The target is a bacterial Appr-1-p processing domain protein.

Target sequence: MEVTQGDITKLKVDAIVNAANTTLRGGGGVDGAIHRAAGPGLDVACAKFGGCATGEARITPGFNLPATFIIHTPGPVWQGGHHHEASLLANSYRNSLQLAVANGCRTVAFPSISTGVYAYPLDQAAPLAIATIQHFLGNNSQLDRVTMVCFDARTYAAYQRALEQN

Starting nanobody, numbered sequentially rather than by an antibody scheme: QVQLVESGGGLVQAGGSLRLSCAASGSISSIIEMGWYRQAPGKERELVAAISDDGISTYYADSVKGRFTISRDNAKNTVYLQMNSLKPEDTAVYYCAALNSRDSRIYWGQGTQVTVSS

Co-folded model of the target and the binder:
Amino acid sequence: MEVTQGDITKLKVDAIVNAANTTLRGGGGVDGAIHRAAGPGLDVACAKFGGCATGEARITPGFNLPATFIIHTPGPVWQGGHHHEASLLANSYRNSLQLAVANGCRTVAFPSISTGVYAYPLDQAAPLAIATIQHFLGNNSQLDRVTMVCFDARTYAAYQRALEQN
Amino acid sequence: QVQLVESGGGLVQAGGSLRLSCAASGSISSIIEMGWYRQAPGKERELVAAISDDGISTYYADSVKGRFTISRDNAKNTVYLQMNSLKPEDTAVYYCAALNSRDSRIYWGQGTQVTVSS
Repeated sequence: MEVTQGDITKLKVDAIVNAANTTLRGGGGVDGAIHRAAGPGLDVACAKFGGCATGEARITPGFNLPATFIIHTPGPVWQGGHHHEASLLANSYRNSLQLAVANGCRTVAFPSISTGVYAYPLDQAAPLAIATIQHFLGNNSQLDRVTMVCFDARTYAAYQRALEQN
Repeated sequence: QVQLVESGGGLVQAGGSLRLSCAASGSISSIIEMGWYRQAPGKERELVAAISDDGISTYYADSVKGRFTISRDNAKNTVYLQMNSLKPEDTAVYYCAALNSRDSRIYWGQGTQVTVSS
């Protein structure tokens, strides 16, 4: 597994993960960037699912993205840590990886789920994400590469630190 | 649960045309989108065209816009790819794909070879 800083919408991988909302109909942040880059066909496909519960995942084509597929997962909104946010965040990572494997993906890229507008504290989210991904990789040989793609330097530093300590 | 059978591939000279067909059967009521991917030797699989279950929304990769047309016949549960003005770089195995909303899985056909000679 690796950590990089960059624009997830430019990656040529089997699947990128979208930090979606429960409607799947687009929003701000990385979700908005993915919808803009993929083009309008993405919203048409997403609408057909009728939503997605927090921690679950859904797959679509990548449309105009270099990535073959997009896996959409709503992460938890941070509410202080006593509303199952840690287990829901872990589910978003685990269920996205399970869906990638089920759909024959070998390379997967993640954004930092829930750490933007959803306000999950980065110093808690990064270790949880790394631990969840590494545990999955220890039990799965199909995936060749999982990349955490960090939008900014602060996020990148947090994930690098979490990767080194895990 | 979902079976996809492609047909219509073959060998054609540059500038020529082919029409691919993909018939869907099995548990098809939850298919929300069908499309065509292609994979050339040594390259990654890429989405070529897609069409929604109601036929209203279509998508084309930039490399095929204006040359390829996707359509569907809902009575036959069949999707077509009309490929015109074929180029050697269109040479690939073409895979039909169907997205099933119920299990969030993409089902694949066996693939059909398209070879465009100079």

All structures and outcomes here were computed rather than measured, and real binding may differ.

## Trial 1: Position 101

The substitution S101K, in CDR3, raised predicted affinity. Both serine and lysine lay against F49 on a target helix, so the contacts alone did not explain the gain, though lysine's longer hydrocarbon stem may have covered the ring better. This variant became the reference.

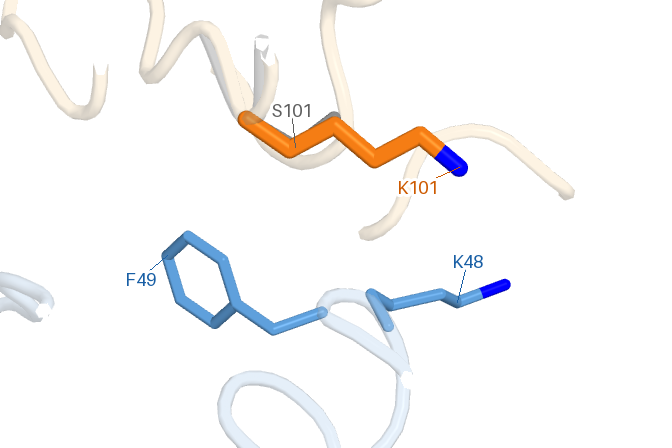
S101K beside target K48 and F49, with the old side chain gray, the new one orange and target residues blue. The close-ups each come from a single predicted structure, whose polar contacts are dashed; a bond that most other predictions lack is treated as absent in the text.

## Trial 2: Positions 104 and 105

With S104T/R105K, computed binding went down sharply. In the reference, S104 rested against target R58 and L99, hydrogen-bonded to the backbone of target I59, and used its own backbone to bond with target N103. R105 only grazed target A102 and N103. The variant could not be placed reliably. Threonine's extra methyl may have crowded the serine's site, but the two substitutions were not separated.

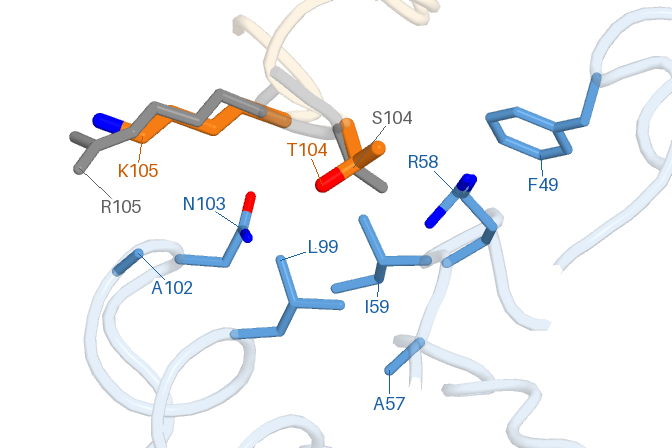
S104T/R105K with target R58, I59, L99, A102 and N103.

## Trial 3: Position 105

R105I alone made the modelled interaction much weaker. Isoleucine settled against the helical target residue A102, which arginine had only brushed. A nonpolar side chain would seem to suit an alanine, and the contacts offered no reason for the decline.

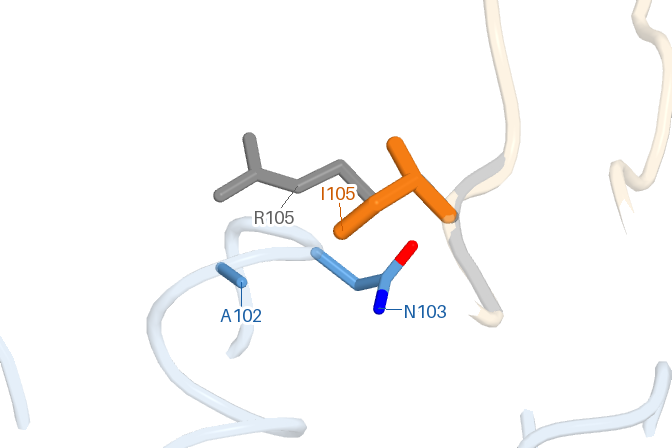
R105I near target A102 and N103.

## Trial 4: Positions 52 and 105

Predicted affinity was higher with S52T/R105I. In CDR2, S52 had made no persistent contact, whereas T52 leaned against target K48, perhaps by bringing its methyl group to the lysine's stem. I105 again met target A102. Since R105I alone had lowered computed binding from the same reference, S52T made the difference, although it was never tested without I105. Both were carried into the new reference.

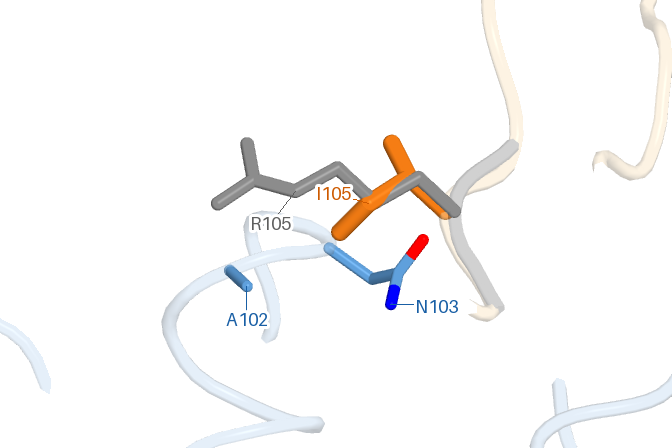
The R105I substitution of this pair, with target A102 and N103.

## Trial 5: Positions 53 and 101

D53E/K101P brought a large fall in computed binding. D53, in CDR2, had formed a salt bridge with target K48, and K101 had lain against target F49, but the variant had no dependable position on the target. Glutamate keeps the charge at a longer reach, and proline restricts the loop backbone. Either could have been responsible.

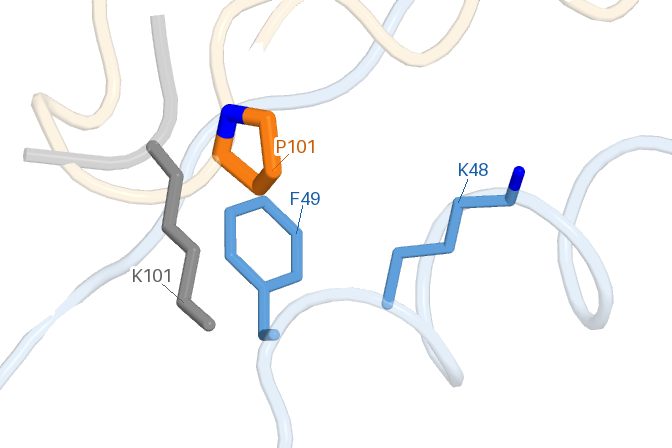
K101P beside target K48 and F49.

## Trial 6: Position 104

The modelled interaction became far weaker with S104Y. The prediction gave no trustworthy arrangement of the complex, so tyrosine's contacts were unknown. Serine had fitted between target R58 and L99 while bonding to the backbone of target I59. An aromatic ring was probably too large there and would have held its hydroxyl too far out to replace that bond.

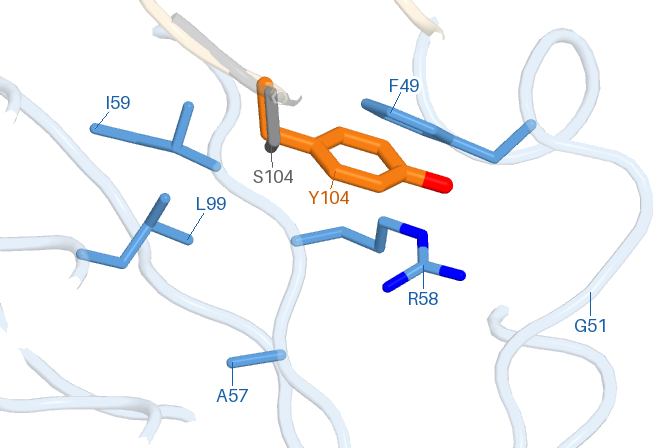
S104Y laid onto the earlier design's pose, with target A57, R58, I59 and L99.

## Trial 7: Positions 53 and 104

For D53G/S104M, predicted affinity was much lower. Glycine removed the carboxylate that had paired with target K48, and methionine removed the hydroxyl suited to the backbone of target I59. How this variant would sit remained uncertain. Neither substitution could be blamed alone, but the result was consistent with a need for serine's small polar side chain at 104.

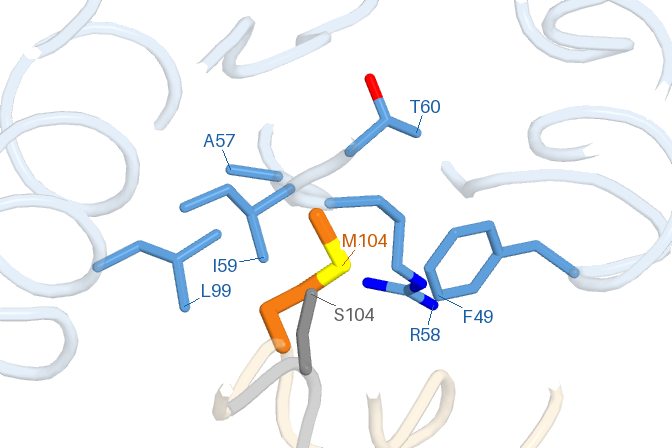
S104M laid onto the earlier design's pose, with target R58, I59, T60 and L99.

## Trial 8: Position 106

Computed binding went up with I106F, in CDR3. Isoleucine had touched I59 and F69 on the target's strands. Phenylalanine kept those contacts and the backbone hydrogen bond to target N103, and also reached target T60 and P61. Binder L99 gained a contact with target I59 as well. The flat ring appeared to fill this mostly nonpolar patch more completely, and the variant became the reference.

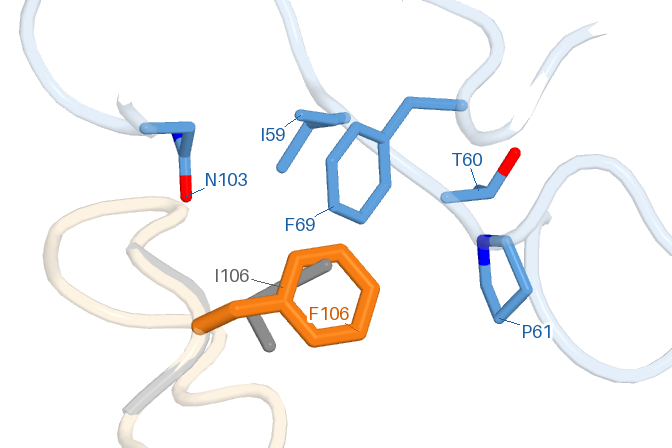
I106F among target I59, T60, P61, F69 and N103.

## Trial 9: Position 106

F106Y lowered predicted affinity greatly. Tyrosine retained target I59, P61 and F69 and the backbone bond to N103, but lost T60, while binder E33 came against target P61. The added hydroxyl showed no hydrogen bond of its own and may have displaced the ring from a close nonpolar fit.

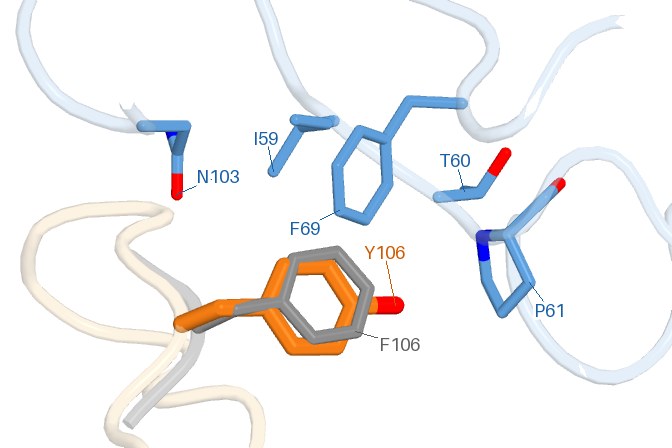
F106Y with target I59, T60, P61, F69 and N103.

## Trial 10: Position 59

Y59R, in CDR2, left the modelled interaction much weaker. Tyrosine had lain along the target loop at F63 and N64, hydrogen-bonding to N64 and to the backbone of F63. Arginine still touched F63 but made neither bond. Elsewhere, binder L47 lost target F63, T52 lost target K48, and binder L99 lost target F49. The rigid ring and its hydroxyl may therefore have helped to seat the whole nanobody.

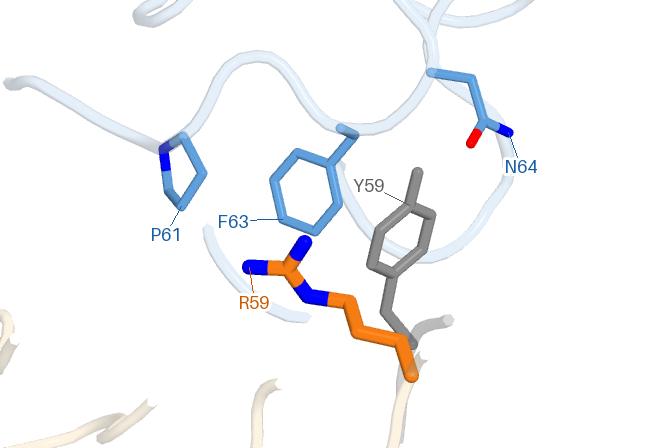
Y59R near target P61, F63 and N64.

## Trial 11: Position 99

Computed binding dropped steeply with the CDR3 substitution L99V. The binder's leucine had spanned target F49 and I59, whereas valine only skimmed these residues and P61. S104 also lost contact with target R58. Valine was just as nonpolar in character but probably too short to bridge the helix and the strand.

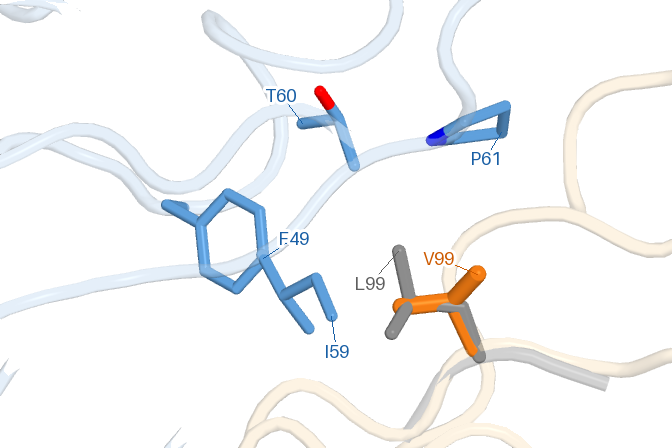
Binder L99V with target F49, I59, T60 and P61.

## Trial 12: Position 106

With F106W, predicted affinity was far lower. Tryptophan kept target I59, P61 and F69 and the backbone bond to N103, but lost T60. Binder L99 came away from target F49, and S104 lost both target R58 and its hydrogen bond to the I59 backbone. The larger ring seemed to push CDR3 out of place, suggesting that phenylalanine already filled the available room.

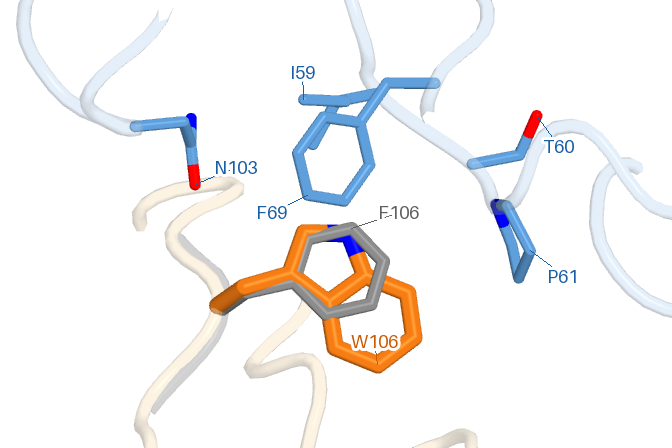
F106W among target I59, T60, P61, F69 and N103.

## Trial 13: Positions 103 and 106

D103T/F106I weakened the modelled interaction severely. Binder D103 had only lightly touched target L99, while F106 had covered the patch from target I59 to P61 and F69. No reliable placement emerged for the variant. Earlier designs had docked with isoleucine at 106, so D103T may have contributed, perhaps by altering the loop's shape, but it was not tested alone.

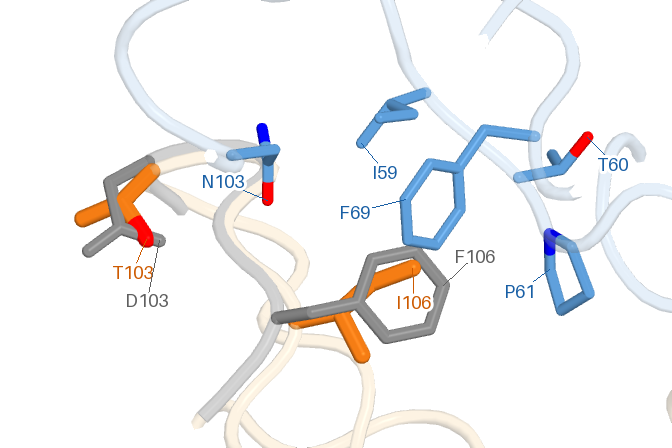
D103T/F106I with target I59, T60, P61, F69 and N103.

## Trial 14: Position 53

D53R sent computed binding down by a wide margin. The salt bridge with target K48 disappeared, and arginine found no lasting partner. Reversing the charge probably turned attraction to that lysine into repulsion.

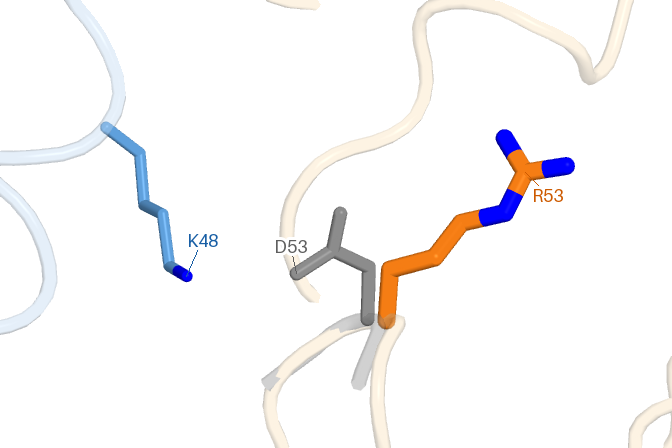
D53R near target K48.

## Trial 15: Position 32

Predicted affinity was much lower after I32W, in CDR1. Tryptophan kept isoleucine's contacts with target K48 and F49 and added A45 on the same helix. However, binder L99 lost target F49, and S104 lost target R58. The extra bulk apparently gained local contact at the expense of the fit of CDR3.

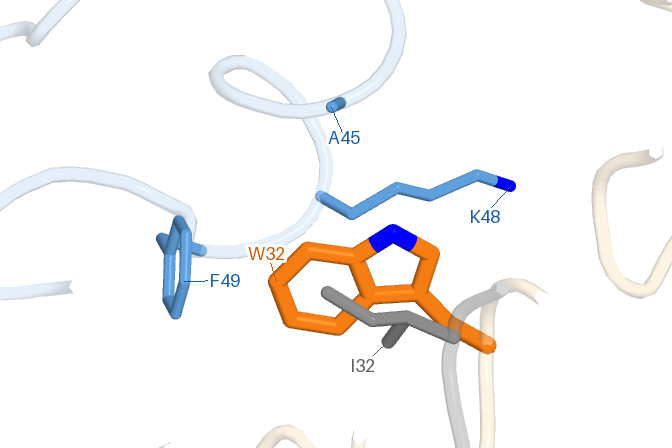
I32W beside target A45, K48 and F49.

## What the predictions favor

The best design was the reference from trial 8, carrying S52T/S101K/R105I/I106F. Its predicted affinity was much higher than that of the starting nanobody, and its interface was modelled with confidence.

Final sequence: QVQLVESGGGLVQAGGSLRLSCAASGSISSIIEMGWYRQAPGKERELVAAITDDGISTYYADSVKGRFTISRDNAKNTVYLQMNSLKPEDTAVYYCAALNKRDSIFYWGQGTQVTVSS

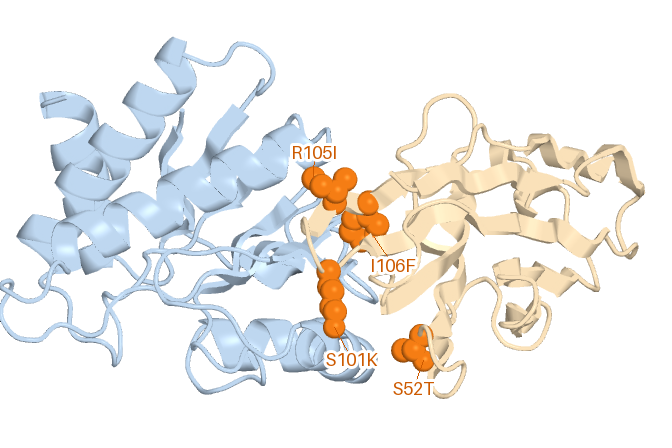
The final complex, with the target pale blue, the binder pale orange and the side chains that differ from the start as orange spheres.

Around the target's K48 and F49 helix, the predictions favor acidic side chains at binder 53 and 54 to pair with the lysine, although 54 was never varied. They also favor threonine at 52, compact isoleucine at 32 and lysine at 101. Binder 99 appears to need leucine's reach to join target F49 and I59.

On the target's strands, phenylalanine suits binder 106 better than the less extensive isoleucine or the larger tyrosine and tryptophan, and framework W108 adds contact with target F69. Binder 104 is best left as serine, which is small and can bond to the target I59 backbone. Isoleucine at 105 meets target A102 but has support only in combination with T52. At the target's F63 and N64 loop, tyrosine at binder 59 supplies both a ring and hydrogen bonds, with framework L47 alongside.

The predictions argue against positive charge at 53, arginine at 59, a shorter side chain at 99, and added bulk at 32, at 104 or beyond phenylalanine at 106. A new contact was no guarantee of higher computed binding, particularly when neighboring residues lost theirs.